# Reshaping a nanobody against a bacterial BrnT family toxin

Target, a BrnT family toxin: MEFEWDEEKNTANQRKHQISFEEATEVFCYPTHETVDSRLEYGEERFIVIGRNSKMLILTVVYTEREARIRIISARRANKQEERLYYEYCTQTY

Starting nanobody, numbered sequentially along the chain: EVQLVESGGGVVQPGGSLRLSCAASGFTLSSYFSYWYRQAAGIERELIASINRFGIIMYVDSVKGRFTISRDNSENTMYLQMNSLRAEDTGLYYCATNYWEDRSNKLVWGQGTLVTVSS

Backbone model:
């Protein structure tokens, strides 16, 4: 599994959201709620994933796929609605 | 129509093995994140293993080393090989995917296959 990103964006993301892209990669190891961020005029599909890291922090990560690599675009802590969605989705019995 | 169908459950003695199958129809299984859950009577359904569309595999500690998840893309089927089975592994086993194309914001679930480990 290979991840990539722009290091300047990683630095800005840490400053703005206190989440590194290195930490964000952990969400791909656990259950996730994922959707396509359609409506992009130009080029590449982006995916929005709500998942957790190893410390049980719920994150919202935007990424794209490039030549079998995951390119992380942004990462932040999930808001209350996203956390609720995560718990309903990834732990729900029905 | 999007569907998951589990099979391969049964009755087995402690220490035995079973192989579960999760056949997908209506979508390409390898394009999504896929999970195995189990549910013992009176307990919430718990995740036990996953394989995402990138091939990353995760197991919970209680099954690590005994269970192996795999996927056969030509058959559109995910598998769970269960070895060294214990009484605690008894339960209803479900497969699930995060299929997002139907805009439901819910996992797609199979109906489950029963595994009973008893002497």
């Amino acid at each position: 599994m290979e991840f990539e990103w722009d290091e300047e964006k990683n630095t800005a993301n840490q400053r703005k959201h206190q989440i590194s892209f290195e930490e964000a990669t952990e969400v791909f190891c656990y259950p996730t709620h994922e959707t396509v961020d359609s409506r992009l005029e130009y080029g590449e599909e982006r995916f929005i994933v709500i998942g957790r890291n190893s410390k049980m922090l719920i994150l919202t990560v935007v990424y794209t796929e490039r030549e079998a690599r995951i390119r992380i675009i942004s990462a932040r802590r999930a808001n209350k609605q996203e956390e609720r969605l995560y718990y309903e989705y990834c732990t729900q019995t029905y | 129509e999007v569907q998951l169908v589990e099979s391969g459950g049964g009755v087995v003695q402690p220490g035995g093995s079973l192989r579960l199958s999760c056949a997908a129809s209506g979508f390409t299984l390898s394009s999504y994140f896929s999970y195995w859950y189990r549910q013992a009577a009176g307990i919430e359904r718990e995740l036990i293993a996953s394989i995402n569309r990138f091939g990353i595999i995760m197991y919970v500690d209680s099954v690590k080393g005994r269970f192996t998840i795999s996927r056969d893309n030509s058959e559109n089927t995910m598998y769970l090989q269960m070895n060294s089975l214990r009484a605690e592994d008894t339960g209803l086993y479900y497969c699930a995917t995060n299929y997002w194309e139907d805009r439901s914001n819910k996992l797609v679930w199979g109906q489950g296959t029963l595994v009973t480990v008893s002497s």

All structures here, like every gain or loss in binding, are computed rather than measured.

## Step 1

Problem: The parent, or best design so far, is the starting nanobody. It receives aspartate in place of Ser50, which grazes target Cys29, and lysine in place of Phe54, which rests against target Met1, Phe28, Tyr63, Glu65 and Ile70. Does this hurt or help predicted binding?

Solution: It hurts, and the parent stays. No reliable binding arrangement emerges. Lysine may suit this largely hydrophobic patch poorly, though the aspartate could also be responsible.

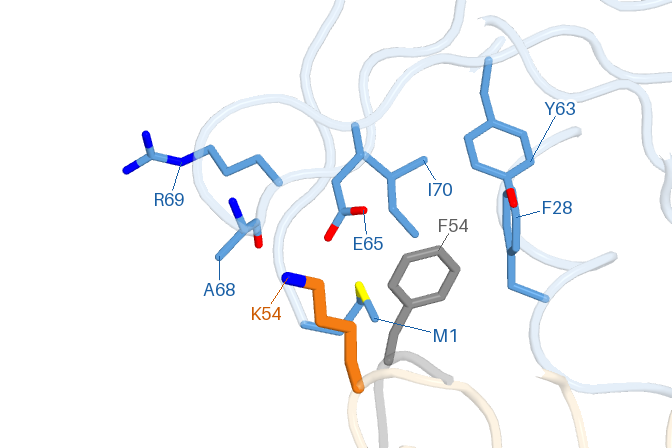
Lysine in place of Phe54, overlaid on the parent's pose near target Phe28, Tyr63 and Ile70, with the old side chain gray, the new one orange and target residues blue. Throughout, dashed lines are the polar contacts of just the one model drawn; the text counts only contacts that most of the models share.

## Step 2

Problem: Binder Phe33 touches target Phe28, Thr32 and Glu34. Binder Arg53 forms salt bridges with target Glu34 and Glu65, touches Phe47 and hydrogen-bonds to Tyr63. With valine in place of Phe33 and glutamate in place of Arg53, would the binder hold more firmly?

Solution: No, it is predicted to hold less firmly, so neither swap is kept. Its placement is uncertain, but repulsion between the new glutamate and the target's glutamates is plausible.

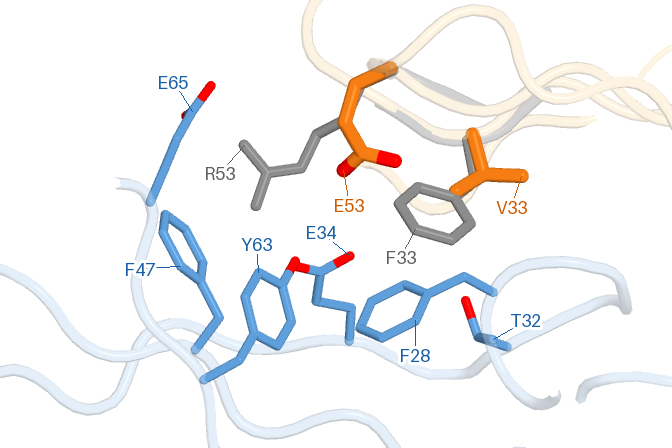
Valine and glutamate in place of Phe33 and Arg53, overlaid on the parent's pose near target Phe28, Glu34 and Glu65.

## Step 3

Problem: Histidine goes in place of Phe54, on the target patch around Phe28 and Ile70, and arginine in place of Ser104, which has no steady contact. Does this reduce the binder's hold?

Solution: Yes, the predicted hold is reduced, and the parent stands. The new contacts are unresolved. Histidine, smaller and more polar than phenylalanine, may cover the patch less well.

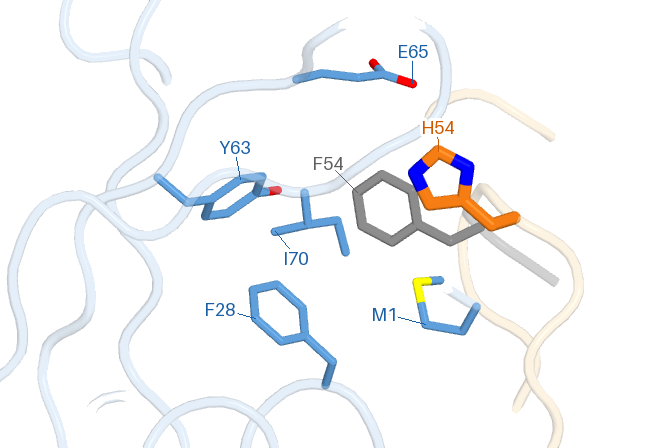
Histidine in place of Phe54, overlaid on the parent's pose near target Met1, Phe28 and Ile70.

## Step 4

Problem: In the binder's CDR3 loop, Ser104 lacks a steady partner, while Asn105 touches and hydrogen-bonds to target His33. Is binding lower or higher with threonine in place of each?

Solution: Predicted binding is higher, and this becomes the parent. Binder Thr104 hydrogen-bonds to target His33 and the Glu34 backbone. Binder Thr105 lies against target Glu34, pairs with it backbone to backbone and hydrogen-bonds to Tyr89. Binder Asn98 gains bonds to target Tyr89 and the Thr32 backbone, and binder Arg103 pairs backbones with target Val36.

This network along the target's strand probably outweighs the losses: binder Arg53 leaves target Glu34 and Phe47, and binder Phe54 leaves target Tyr63. Threonine favors extended backbones, which may help, but neither swap can be credited alone.

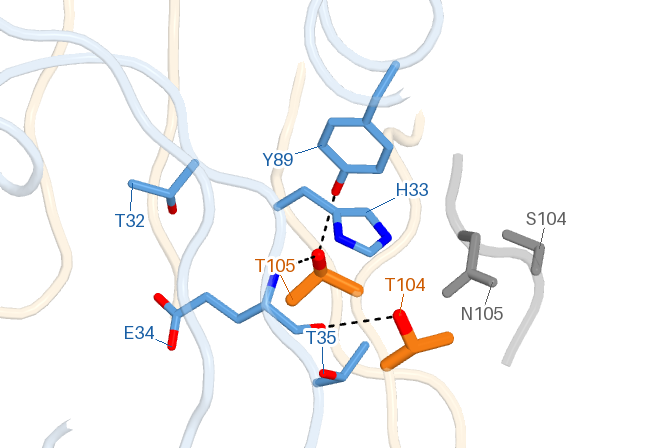
Threonines in place of Ser104 and Asn105 near target His33, Glu34 and Tyr89, with the old binder overlaid on the new pose.

## Step 5

Problem: Valine goes in place of Ser50, now hydrogen-bonded to the backbone of target Cys29, and isoleucine in place of Thr105, which bonds to target Glu34 and Tyr89. Does this hurt or help?

Solution: It hurts predicted binding badly, and both swaps are dropped. The model offers no dependable complex. Each swap removes a hydroxyl, so lost hydrogen bonds are a likely cause.

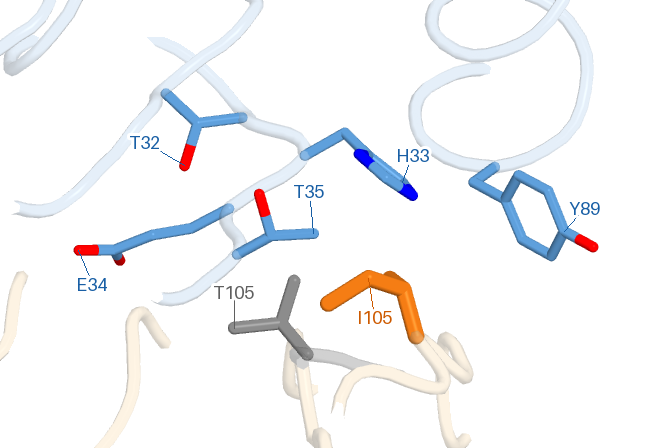
Isoleucine in place of Thr105, near target His33, Glu34 and Tyr89.

## Step 6

Problem: Binder Trp100 lies across target Glu34, Thr35, Val36 and Phe47, while binder Thr105 engages target Glu34 and Tyr89. Would arginine in place of Trp100 and methionine in place of Thr105 give a firmer hold?

Solution: No, the computed hold is far weaker, and the parent remains. The geometry is uncertain, but losing either a broad ring or a short hydrogen-bonding side chain could loosen CDR3.

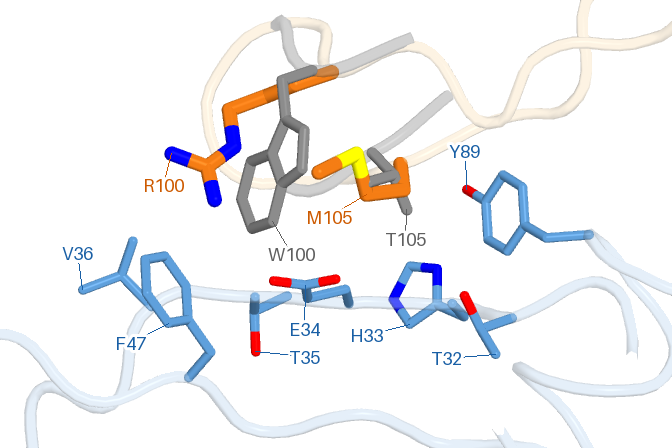
Arginine and methionine in place of Trp100 and Thr105, near target Glu34, Val36, Phe47 and Tyr89.

## Step 7

Problem: Binder Asn98 hydrogen-bonds to the backbone and side chain of target Thr32, and both touches and bonds to target Tyr89. Does serine in place of Asn98 reduce the hold?

Solution: Yes, the predicted hold falls sharply, so asparagine stays. Although no trustworthy pose shows why, serine may be too short to reach the same partners.

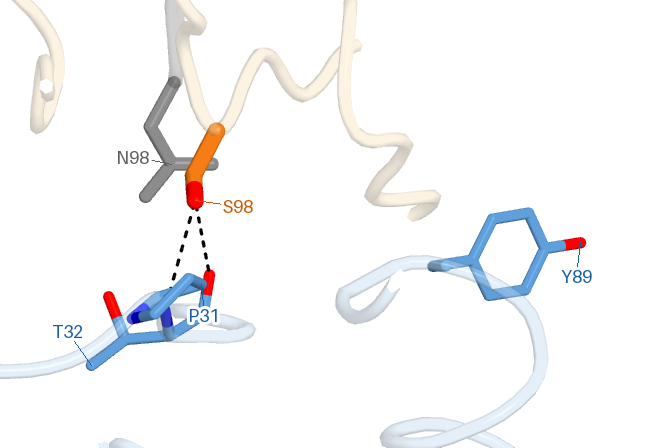
Serine in place of Asn98, near target Pro31, Thr32 and Tyr89.

## Step 8

Problem: Is binding lower or higher with aspartate in place of Asn98, the same partner of target Thr32 and Tyr89?

Solution: It is predicted to be far lower, and the parent is unchanged. The contacts cannot be assigned. Aspartate matches asparagine in size but is charged and lacks its hydrogen-bond donor, so this step and the previous one suggest that the amide itself matters.

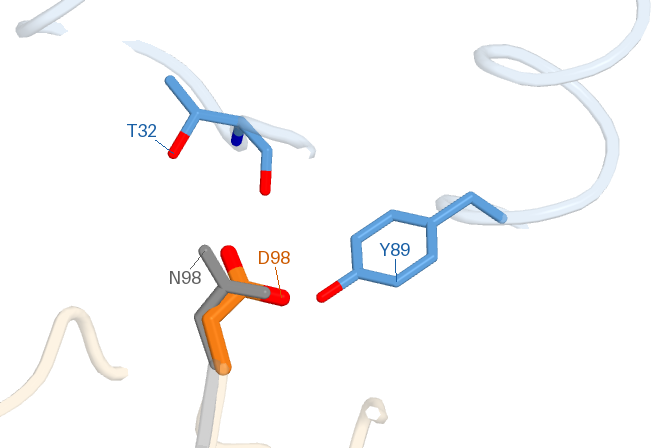
Aspartate in place of Asn98, overlaid on the parent's pose near target Thr32 and Tyr89.

## Step 9

Problem: In the parent's CDR2 loop, Phe54 now rests only on target Ile70, and binder Ile56 just brushes target Cys29. Do tryptophan in place of Phe54 and methionine in place of Ile56 hurt or help?

Solution: They help predicted binding, and both carry forward. Binder Trp54 covers target Met1, Phe28 and Ile70, while binder Met56 reaches target Phe3 and Cys29. The larger ring and flexible chain probably fill this hydrophobic surface better, though their contributions cannot be separated. Meanwhile, binder Asn98 loses its bonds to target Tyr89 and the Thr32 backbone.

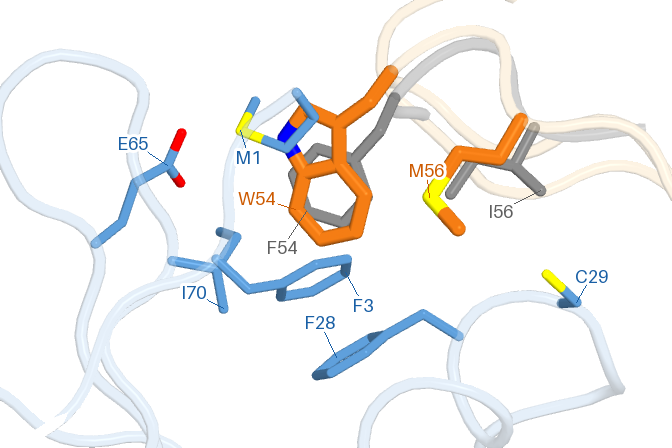
Tryptophan and methionine in place of Phe54 and Ile56, near target Met1, Phe3, Phe28, Cys29 and Ile70.

## Step 10

Problem: Valine goes in place of Trp54, which covers target Met1, Phe28 and Ile70, and glutamine in place of Arg103, which touches target Val36 and pairs with its backbone. Would the binder hold more firmly?

Solution: No, far less firmly in the prediction, and the parent stays. No clear pose results. Since glutamine could still make a backbone bond, losing the large ring seems the likelier cause.

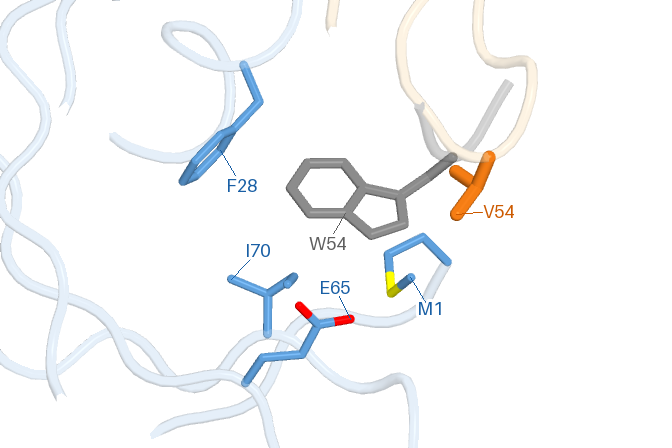
Valine in place of Trp54, overlaid on the parent's pose near target Met1, Phe28 and Ile70.

## Step 11

Problem: Serine goes in place of Arg53, salt-bridged to target Glu65, and histidine in place of Leu107, which leans on target Tyr89 and Cys90. Does this reduce the hold?

Solution: Yes, the modelled hold is greatly reduced, and both swaps are discarded. The binder cannot be placed reliably. Losing the charge pair, making a nonpolar contact more polar, or both could explain it.

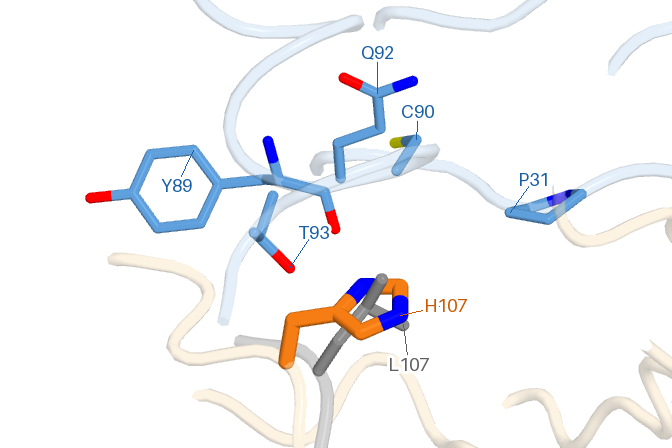
Histidine in place of Leu107, near target Tyr89, Cys90 and Gln92.

## Step 12

Problem: In the binder's CDR1 loop, Phe33 sits against target Phe28 and Thr32. Is binding lower or higher with asparagine in place of Phe33?

Solution: Computed binding is higher, making this the parent. Binder Asn33 hydrogen-bonds to target Thr32. Binder Trp54 and Met56 gain contact with target Tyr63 and Met1, respectively. This single swap earns the credit, perhaps because a compact amide suits the polar threonine and lets CDR2 settle closer.

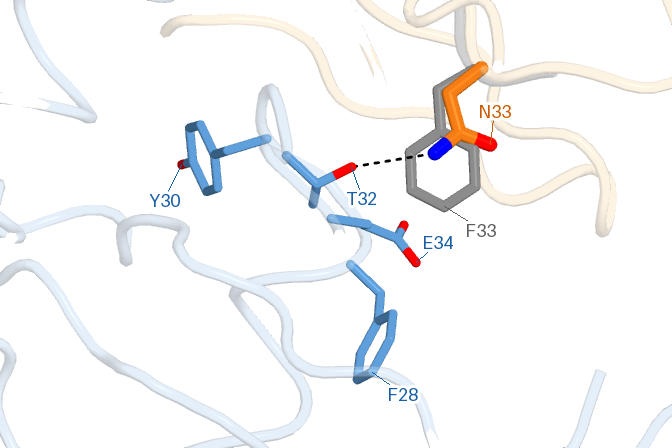
Asparagine in place of Phe33, near target Phe28 and Thr32.

## Step 13

Problem: Binder Tyr35 rests on target Pro31 and hydrogen-bonds to the Thr32 backbone, while binder Ser50 bonds to the backbone of target Cys29. Do phenylalanine in place of Tyr35 and glutamate in place of Ser50 hurt or help?

Solution: They hurt predicted binding severely and are not kept. The arrangement is uncertain, but both swaps remove hydroxyls that probably anchor the target's backbone, and glutamate may add crowding.

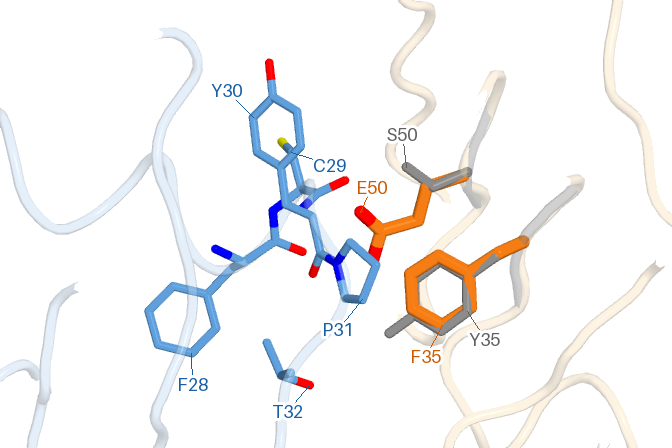
Phenylalanine and glutamate in place of Tyr35 and Ser50, overlaid on the parent's pose near target Cys29, Pro31 and Thr32.

## Step 14

Problem: Binder Asn52 hydrogen-bonds to the backbone of target Phe28. Would serine in place of Asn52 give a firmer hold?

Solution: No, the expected hold is weaker, so asparagine remains. Binder Ser52 only skims target Phe28, and binder Leu47 loses contact with target Tyr30. Serine is probably too short to preserve the bond.

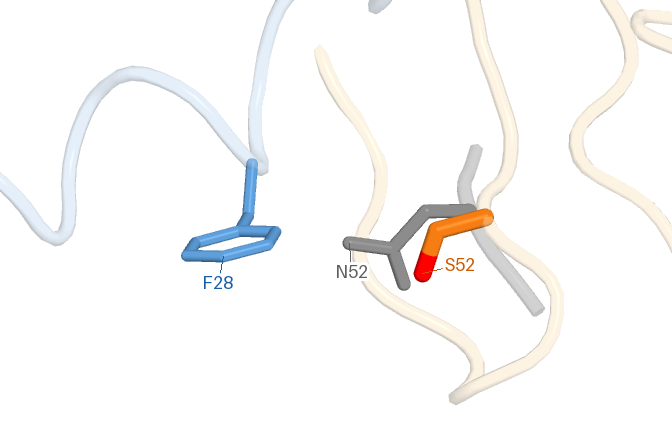
Serine in place of Asn52, beside target Phe28.

## Step 15

Problem: Binder Lys106 makes only glancing contact with target Tyr89. Does leucine in place of Lys106 reduce the hold?

Solution: Yes, the predicted hold drops steeply, and lysine stays. Leucine does settle against target Tyr89, and binder Arg53 gains a hydrogen bond to target Tyr63. However, binder Asn98 loses its bond to target Thr32, and binder Trp100 leaves target Thr35 and Phe47. The local gain apparently disturbs the rest of CDR3.

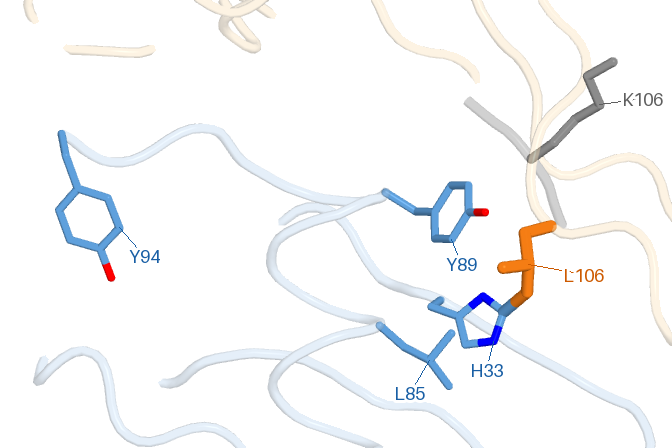
Leucine in place of Lys106, near target His33, Leu85 and Tyr89.

## Step 16

Problem: Arginine goes in place of Ser50, bonded to the backbone of target Cys29, and tyrosine in place of Trp100, which spans target Glu34 to Val36 and Phe47. Is binding lower or higher?

Solution: Predicted binding is much lower, and the parent stands. Without a settled pose the cause is tentative: arginine may be too bulky, and tyrosine may cover too little surface.

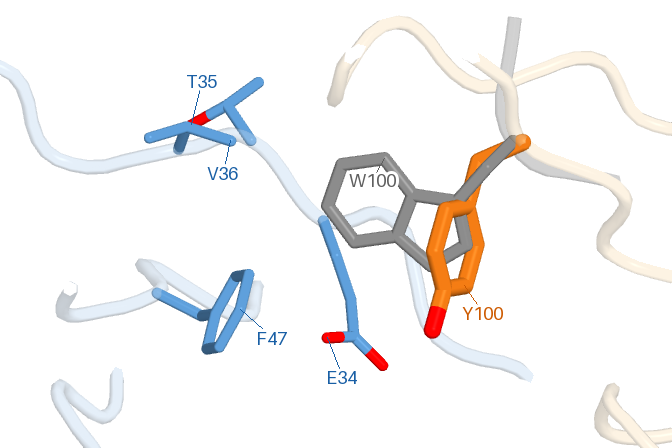
Tyrosine in place of Trp100, overlaid on the parent's pose near target Glu34, Val36 and Phe47.

## Step 17

Problem: Binder Asn52 and Arg103 hydrogen-bond to the target backbone at Phe28 and Val36, respectively. Do tyrosine in place of Asn52 and threonine in place of Arg103 hurt or help?

Solution: They greatly hurt computed binding, and neither is retained. The new contacts are unknown. Tyrosine may not fit where asparagine bonds, and threonine may lose arginine's packing against target Val36.

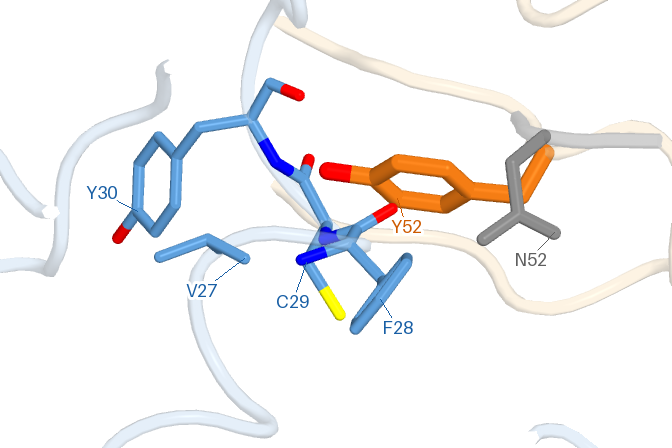
Tyrosine in place of Asn52, overlaid on the parent's pose near target Phe28 and Cys29.

## Step 18

Problem: Binder Tyr35 engages target Pro31 and Thr32. Binder Trp54 covers target Met1, Phe28, Tyr63, Glu65 and Ile70, also hydrogen-bonding to Glu65. Would asparagine in place of Tyr35 and tyrosine in place of Trp54 give a firmer hold?

Solution: No, a far weaker one is predicted, and the parent stays. The complex is poorly defined, but both side chains shrink, plausibly leaving gaps.

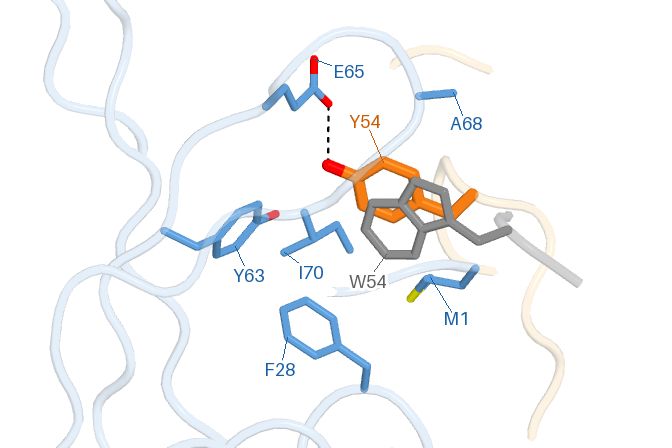
Tyrosine in place of Trp54, near target Phe28, Tyr63, Glu65 and Ile70.

## What this target wants

The best design, predicted to bind far better than the start, carries Asn33, Trp54, Met56, Thr104 and Thr105. Its interface is modelled with moderate confidence.

Final sequence: EVQLVESGGGVVQPGGSLRLSCAASGFTLSSYNSYWYRQAAGIERELIASINRWGMIMYVDSVKGRFTISRDNSENTMYLQMNSLRAEDTGLYYCATNYWEDRTTKLVWGQGTLVTVSS

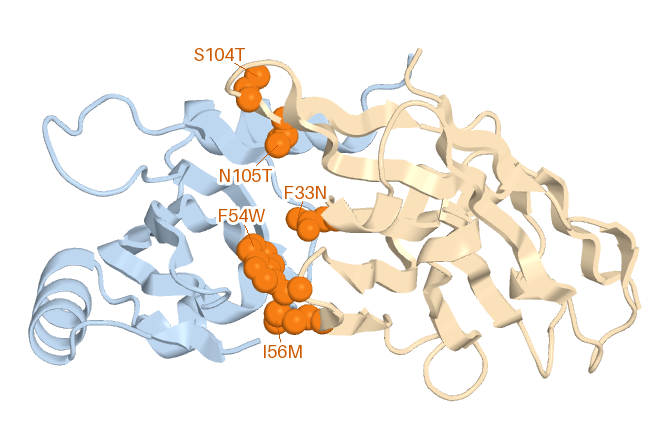
The final complex, with the target pale blue, the binder pale orange and side chains that differ from the start as orange spheres.

The predictions favor large hydrophobic side chains in two places: binder Trp54 and Met56 over target Met1, Phe3, Phe28 and Ile70, and binder Trp100 over target Val36 and Phe47. Binder Arg53 supplies a positive charge for target Glu65, and binder Leu107 a nonpolar contact for target Tyr89.

Along the target from Phe28 to Val36, they favor well-fitted hydrogen bonds, many to backbone. These come from the binder's asparagines at 33, 52 and 98, its hydroxyl-bearing Tyr35, Ser50, Thr104 and Thr105, and its Arg103 backbone.

Single swaps give the clearest guidance: the predictions favor keeping those three asparagines and avoiding leucine at binder position 106. Paired swaps argue more tentatively against shrinking the tryptophans, enlarging binder Ser50, removing the positive charge at 53 or making 105 hydrophobic.